# Shaping a nanobody against a Trm112 family protein

The target was a Trm112 family protein with this sequence: MNSELLEIICCPETKQELLLAERDVVRKINRSIRDGAIKNRGGETVKERIDGGLIRKDGTVLYPIRKDIPILLIDESIKL

The starting nanobody, numbered sequentially along its chain, was: EVQLVESGGGLVQAGGSLRLSCVASGITINNGFYAWYRQPPGNERDWVATIHGSSIYYADSVKGRFTVSRDNAKNTLYLQMNSLEPEDTATYYCWDVIHLIWGQGTLVTVSS

Backbone model:
Amino acid sequence: MNSELLEIICCPETKQELLLAERDVVRKINRSIRDGAIKNRGGETVKERIDGGLIRKDGTVLYPIRKDIPILLIDESIKL
Amino acid sequence: EVQLVESGGGLVQAGGSLRLSCVASGITINNGFYAWYRQPPGNERDWVATIHGSSIYYADSVKGRFTVSRDNAKNTLYLQMNSLEPEDTATYYCWDVIHLIWGQGTLVTVSS
């Protein structure tokens, strides 16, 4: 993920800064996705793995990154 | 196993100061991703501050009064709270964003 892009993008809900998720967080999320154990904030079971994530600076919401594209939609986000 | 244990809470008069500690075990806290939260009585948890690597962020309500620091030798994260107000009364928690682990909390009561 380009660091210059991180300086421009923000949380669509709160406008707070977004931080790149650590590999361990991404791995844990993907394990839960594989087990069918995770719903997004829109209430749908997440079926597609993520390639990365952007975590709101308060540390409680993750926006998926898939194929280098950040998915900046509240309903697609994951509560941590 | 990874654990976070908060301490240092107590009763303090308005205008006073208090330093909270969050001791980590099972991990090294340097270059981590941690946050302080607080839960006022009867309310939701509110974000207080975040430390991510060398970057530190504060909620507007505490900026200028609270300071986050860490001591790598003691594997401890600190929250220095100055100019305390009754509205700062809450149970304070530390949150490890990488390991998705909350501490059990330490109660701070600020009296007028």
């Amino acid at each position: 993920m380009n660091s210059e892009l991180l300086e421009i993008i923000c949380c669509p809900e709160t406008k707070q800064e977004l931080l790149l998720a650590e590999r361990d967080v991404v791995r844990k999320i993907n394990r839960s996705i594989r087990d069918g154990a995770i719903k997004n904030r829109g209430g749908e079971t997440v079926k597609e793995r993520i390639d990365g994530g952007l975590i709101r600076k308060d540390g409680t919401v993750l926006y998926p990154i898939r194929k280098d594209i950040p998915i900046l939609l509240i309903d697609e986000s994951i509560k941590l | 196993e990874v654990q976070l244990v908060e301490s240092g809470g107590g009763l303090v008069q308005a205008g006073g100061s208090l330093r909270l500690s969050c001791v980590a075990s099972g991990i090294t806290i340097n270059n981590g991703f941690y946050a302080w939260y607080r839960q006022p009585p009867g309310n939701e948890r509110d974000w207080v501050a975040t430390i991510h690597g060398s970057s530190i962020y504060y909620a507007d309500s505490v900026k200028g009064r609270f300071t986050v620091s860490r001591d790598n030798a003691k594997n401890t994260l600190y929250l220095q709270m100055n100019s305390l107000e009754p509205e700062d009364t809450a149970t304070y928690y530390c949150w490890d964003v990488i390991h998705l682990i909350w501490g059990q909390g330490t109660l701070v009561t600020v009296s007028s």

Every structure and binding outcome here came from computation, and none was measured.

## The CDRs around target Leu19, Ile55 and Leu80

The first design changed the binder's tyrosine 57 to glutamate: a far worse binder, by prediction. In CDR2, Tyr57 had rested against target Glu17, Leu19 and Lys57, whereas the variant could not be placed reliably on the target. Glutamate gave up a broad aromatic surface and may also have brought a negative charge too close to Glu17. The starting nanobody remained the template, meaning the best design so far and the basis for the next replacement.

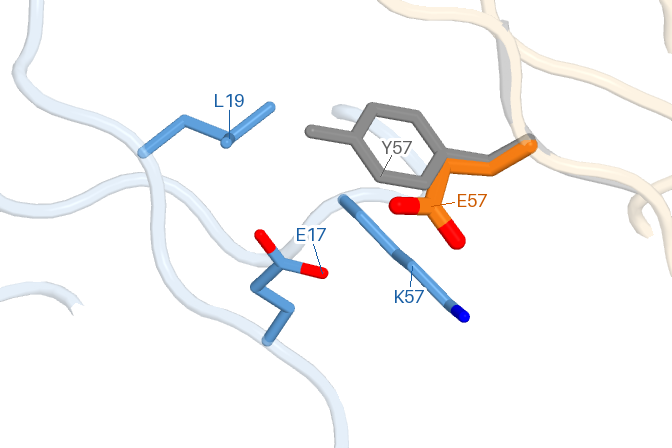
Tyrosine 57 to glutamate, laid onto the earlier pose, with the old side chain in gray, the new one in orange and target Glu17, Leu19 and Lys57 in blue. The close-ups each come from a single predicted structure, whose polar contacts are dashed; only those that persist from model to model count as bonds in the text.

Changing phenylalanine 33 to glutamine in CDR1 was predicted to leave the nanobody binding less tightly. Phe33 had nestled against target Leu19 and Ile55, and with glutamine no dependable binding arrangement emerged. A polar amide was probably a poor partner for those hydrocarbon side chains.

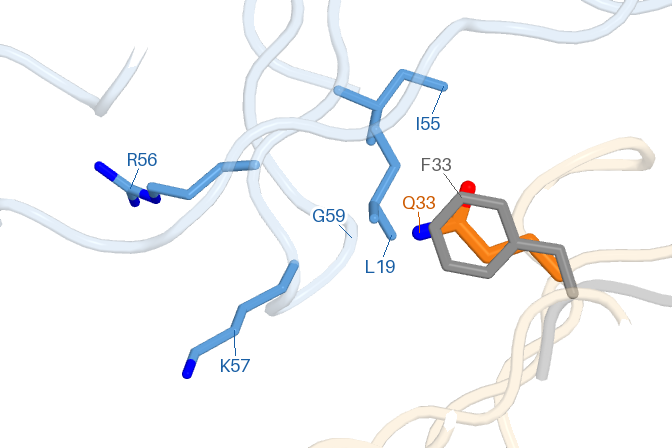
Phenylalanine 33 to glutamine, with target Leu19, Ile55, Arg56, Lys57 and Gly59.

Modeled binding after the CDR3 replacement of valine 97 to threonine was much weaker. Val97 had lain against target Ile55 and Gly59, but the variant's position on the target was uncertain. Threonine has nearly the shape of valine, with a hydroxyl in place of a methyl group, so polarity was a likelier cause than size.

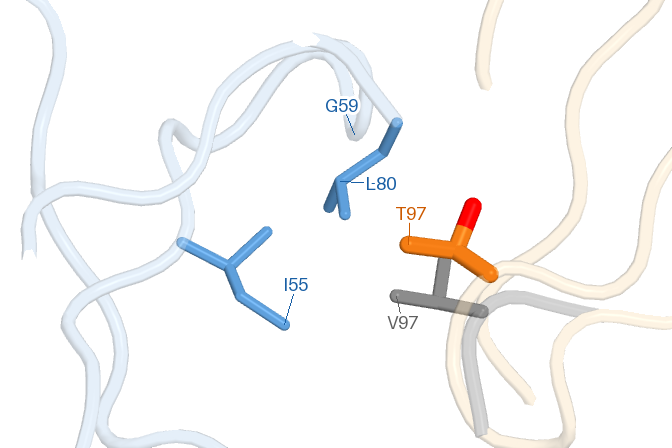
Valine 97 to threonine, with target Ile55, Gly59 and Leu80.

The predicted affinity conferred by leucine 100 to asparagine trailed far behind that of the template. The binder's Leu100 had met target Leu80 in a typical hydrophobic pairing. Asparagine is polar and presumably could not stand in for it, although there was no trustworthy complex in which to check.

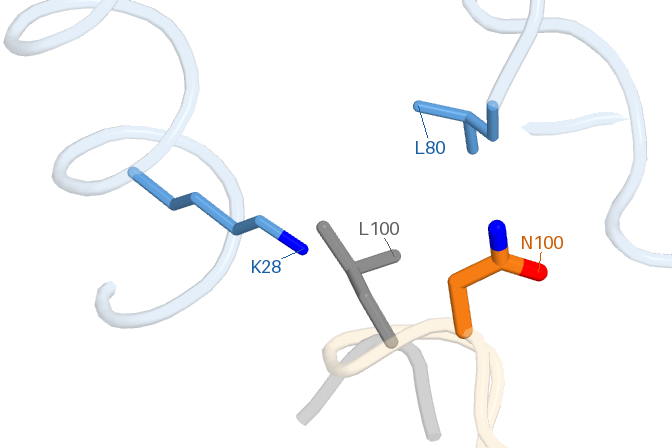
Leucine 100 to asparagine, with target Lys28 and Leu80.

Modeling suggested that changing phenylalanine 33 to valine greatly loosened binding. Where the ring had covered target Leu19 and Ile55, valine yielded no convincing fit. Because valine is also hydrophobic, greasiness alone seemed insufficient here, and the reach or flat face of the ring probably mattered too.

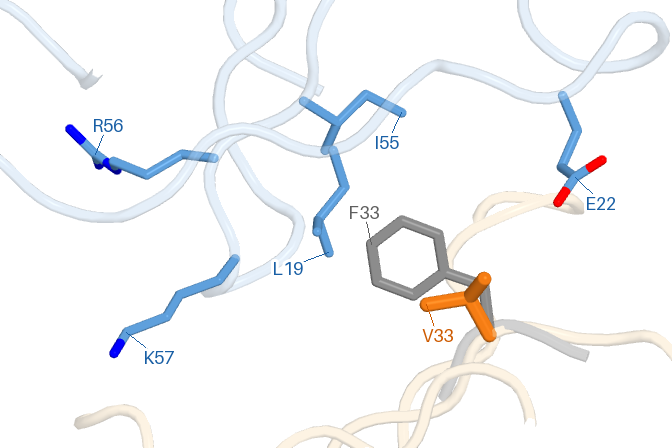
Phenylalanine 33 to valine, laid onto the earlier pose, with target Leu19, Glu22, Ile55, Arg56 and Lys57.

## CDR2 and CDR1 at positions 53 and 34

Against the template, the glycine 53 to arginine design won on predicted affinity. Gly53 in CDR2 had made no lasting contact with the target, while Arg53 formed a salt bridge with target Glu22. The long, positively charged side chain apparently reached an acidic group that glycine could not. This design became the template.

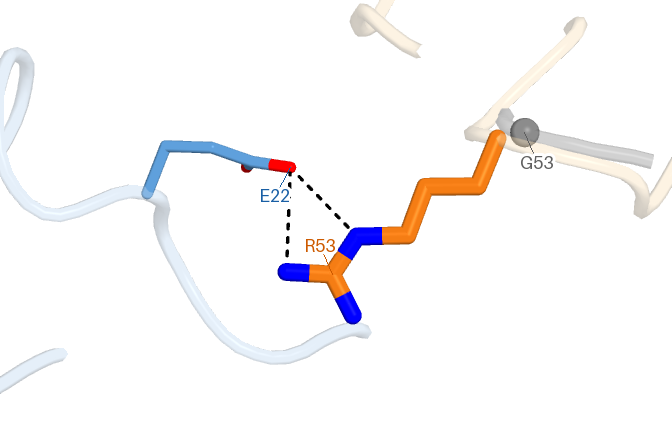
Glycine 53 to arginine, with target Glu22.

Next came tyrosine 34 to asparagine in CDR1: a better binder, according to the prediction. Neither residue touched the target consistently, so the contacts did not explain the gain. An effect on the loop carrying the neighboring Phe33 was possible, but that was only a guess. Asn34 joined Arg53 in the template.

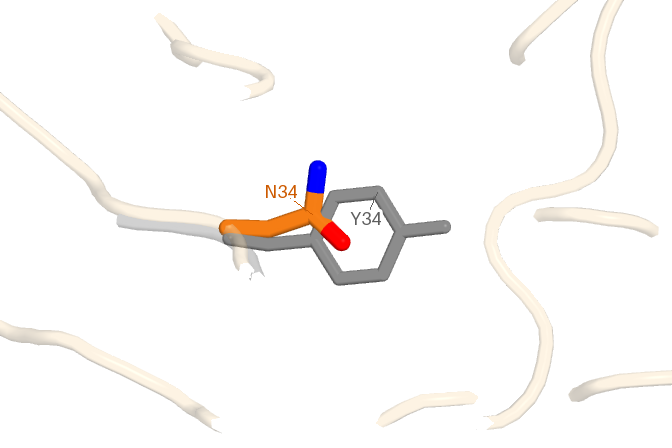
Tyrosine 34 to asparagine, with no target residue near enough to be drawn.

## Along the target from Ile55 to Thr60

On this new template, changing phenylalanine 33 to glutamine was expected to leave the nanobody binding far less tightly. Here the ring had contacted target Leu19, Glu22, Ile55 and Gly59. Of these, Gln33 kept only Leu19, and it made hydrogen bonds to the backbone of target Arg56 and Lys57. Elsewhere, binder Ile98 picked up target Val25, while binder Tyr37 lost target Thr60. The new hydrogen bonds apparently did not repay the lost packing, perhaps because such bonds largely replace ones already made with water.

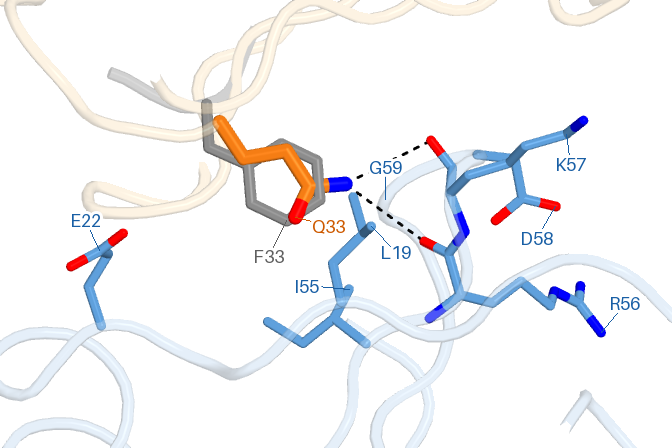
Phenylalanine 33 to glutamine, with target Leu19, Glu22 and the stretch from Ile55 to Gly59.

Computed binding after valine 97 to threonine, also repeated on the new template, was much weaker. Thr97 retained valine's contacts with target Ile55 and Gly59 and added a hydrogen bond to the Gly59 backbone. Over in CDR2, however, His52 lost its hydrogen bond to target Glu22, and Tyr57 parted from target Leu19. The cost of burying a hydroxyl, or a shift in how the binder sat, may have outweighed the added bond.

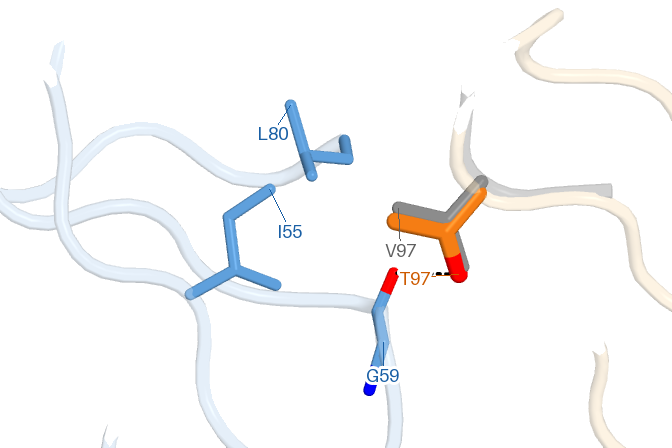
Valine 97 to threonine, beside target Ile55, Gly59 and Leu80.

With alanine 35 to leucine, predicted affinity fell short of the template's. Ala35 in CDR1 had only grazed target Asp58, and leucine made fuller contact with it. Meanwhile, binder Phe33 lost target Gly59, binder Tyr37 lost target Thr60, and binder Trp95 lost its hydrogen bond to the Gly59 backbone. The extra bulk may have acted as a wedge, holding this target loop away from its other partners.

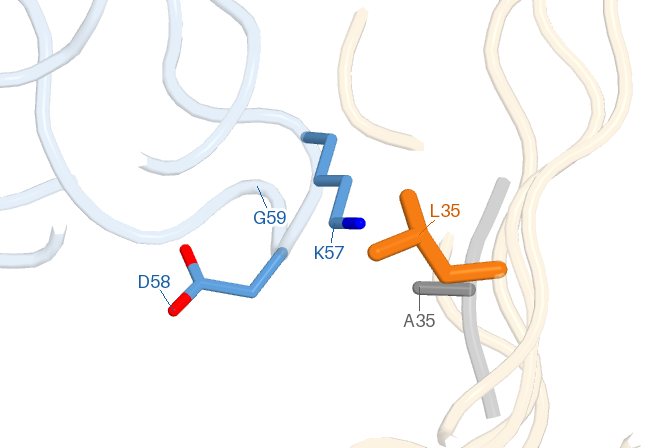
Alanine 35 to leucine, with target Lys57, Asp58 and Gly59.

## Facing target Leu19, Glu22 and Asp24

The modeled complex suggested that changing isoleucine 98 to lysine loosened binding. Ile98 in CDR3 had leaned on target Glu22, whereas Lys98 lay against target Asp24 without forming a salt bridge. Binder Phe33 gained contact with target Lys57, and the backbone of binder His99 gained a hydrogen bond to target Lys28. In exchange, binder His52 lost its bond to Glu22 and binder Tyr57 lost target Leu19. A positive charge near acidic residues was evidently not enough to offset the disturbance.

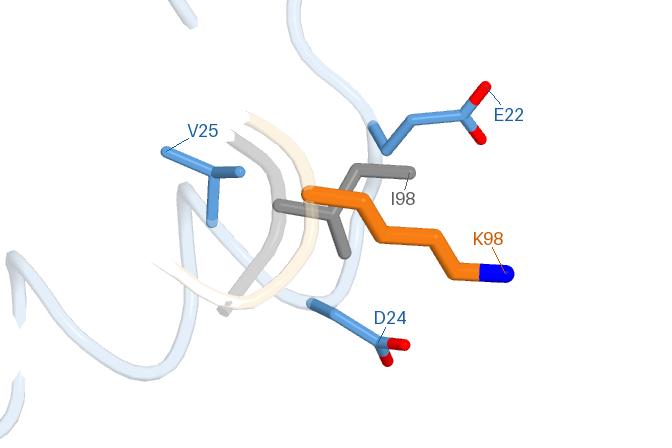
Isoleucine 98 to lysine, with target Glu22, Asp24 and Val25.

Against the template, the tyrosine 57 to leucine design lost heavily on predicted affinity. The binder's tyrosine had sat against target Leu19 and Lys57, and the leucine variant found no well-defined placement. With both a charged and a hydrophobic replacement faring badly, something particular to tyrosine, most likely its ring, seemed to suit this surface.

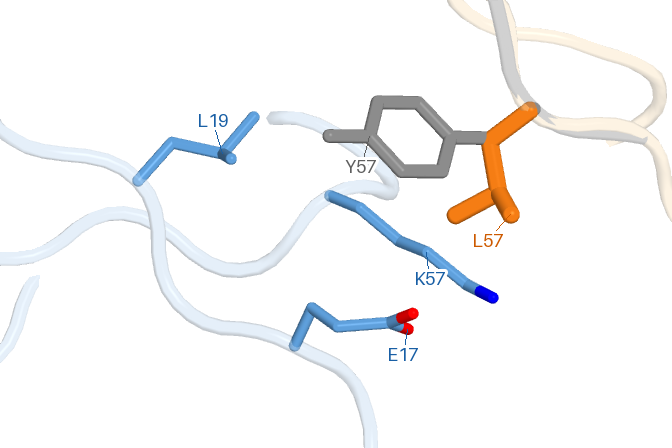
Tyrosine 57 to leucine, laid onto the earlier pose, with target Glu17, Leu19 and Lys57.

The following design took phenylalanine 33 to threonine: a much poorer binder in the model. Thr33 hydrogen bonded to target Glu22 through side chain and backbone, but the ring's packing against Leu19, Glu22, Ile55 and Gly59 was gone. Binder His52 switched its hydrogen bond from Glu22 to the backbone of target Leu20, and binder Ile98 gained target Val25. The binder's Tyr37 and Val97 lost target Thr60 and Ile55, respectively. As with glutamine, polar bonds appeared to be no substitute for a large nonpolar face.

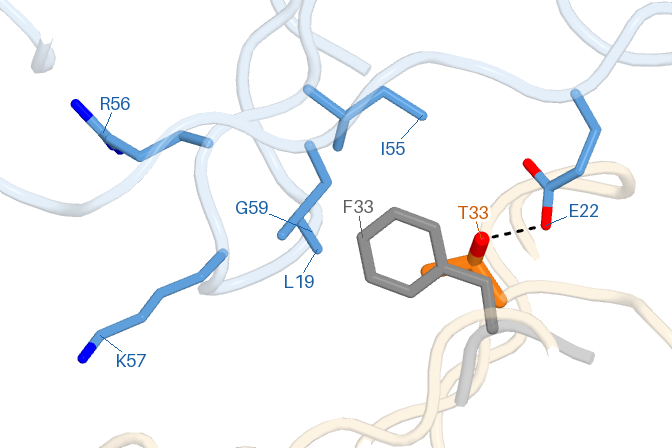
Phenylalanine 33 to threonine, with target Leu19, Glu22, Ile55, Arg56, Lys57 and Gly59.

## CDR1 beside target Asp58

Predicted binding after alanine 35 to glycine was far weaker. Removing the methyl group ended the light touch on target Asp58, and binder His52 lost its hydrogen bond to target Glu22. Binder Thr50 gained contact with Asp58, and the His99 backbone bonded to target Lys28. These shifts did not readily explain so large a drop, though glycine may have made the local backbone too flexible. Taken with the leucine result, this suggested that alanine was about the size the site could use.

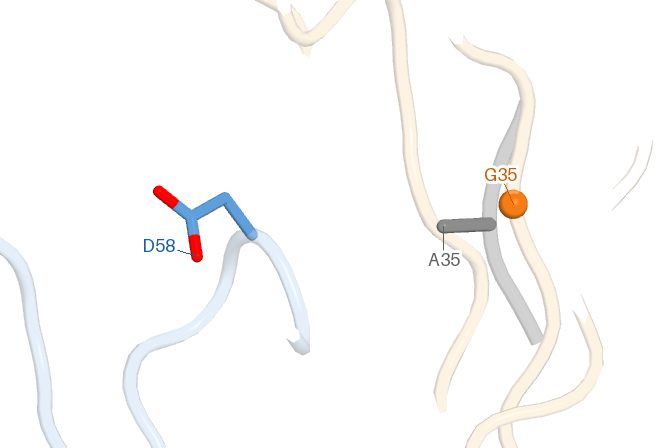
Alanine 35 to glycine, with target Asp58.

## CDR3 and the target helix

The computed affinity conferred by histidine 99 to leucine trailed that of the template. His99 had just brushed target Lys28, while Leu99 made a hydrogen bond to it through the binder's backbone. No contact was lost, which left the decline unexplained. One possibility was that a nonpolar side chain sat poorly beside the charged residues of this helix.

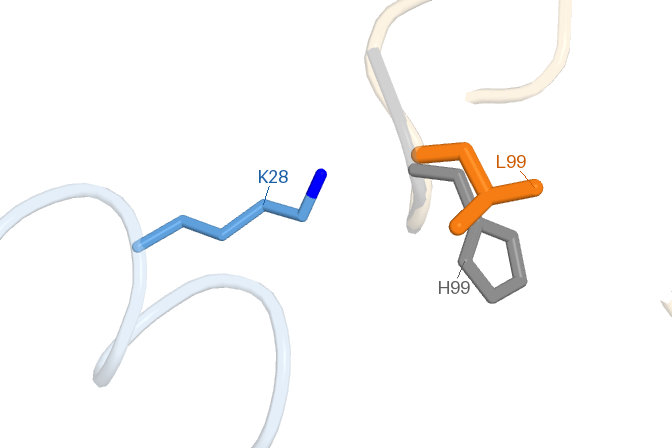
Histidine 99 to leucine, with target Lys28.

The modeled complex indicated that changing isoleucine 98 to serine tightened binding. Ser98 kept the contact with target Glu22 and added a hydrogen bond between its own backbone and that of target Val25. Binder His99 gained a hydrogen bond to target Asp24, and binder His52 gained one to the backbone of target Leu20. Serine's small size may have let CDR3 settle against the helix in a way that neither isoleucine nor lysine allowed. The replacement was kept.

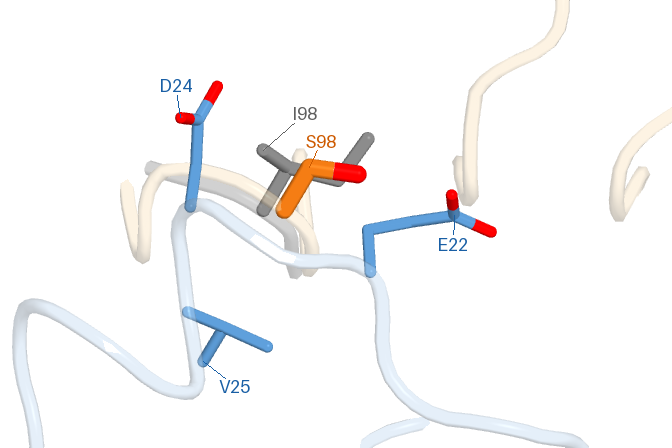
Isoleucine 98 to serine, with target Glu22, Asp24 and Val25.

## The interface as a whole

The best design combined glycine 53 to arginine, tyrosine 34 to asparagine and isoleucine 98 to serine. It was predicted to bind far better than the starting nanobody, and its interface was modeled with confidence.

Its sequence was: EVQLVESGGGLVQAGGSLRLSCVASGITINNGFNAWYRQPPGNERDWVATIHRSSIYYADSVKGRFTVSRDNAKNTLYLQMNSLEPEDTATYYCWDVSHLIWGQGTLVTVSS

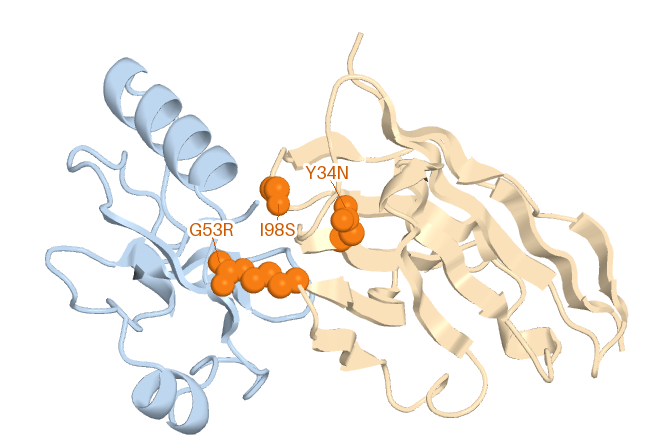
The final complex, with the target in pale blue, the binder in pale orange and the side chains that differ from the start as orange spheres.

The predictions favored a binder that met this target's hydrophobic residues with well-fitted nonpolar surfaces. That meant aromatic rings at Phe33, against target Leu19, Ile55 and Gly59, and at Tyr57, against target Leu19 and Lys57. It also meant aliphatic side chains at Val97, against target Ile55 and Gly59, and at Leu100, against target Val25 and Leu80. The binder's Tyr37, Trp47, Thr50 and Trp95 held the target loop from Lys57 to Gly59 through packing and hydrogen bonds to its backbone, although no design tested alternatives to them.

Around that core, the predictions favored a positive charge at binder position 53 to pair with target Glu22, alongside the hydrogen bond from His52. They also preferred a small serine at 98 and a polar histidine at 99 next to the target helix, alanine at 35 and, for unclear reasons, asparagine at 34. They argued against trading the rings at 33 and 57 for smaller side chains, putting polar groups at 97 or 100, placing lysine at 98 or leucine at 99, and making position 35 bulkier or smaller. New polar contacts accompanied better predicted binding only when the hydrophobic core was kept.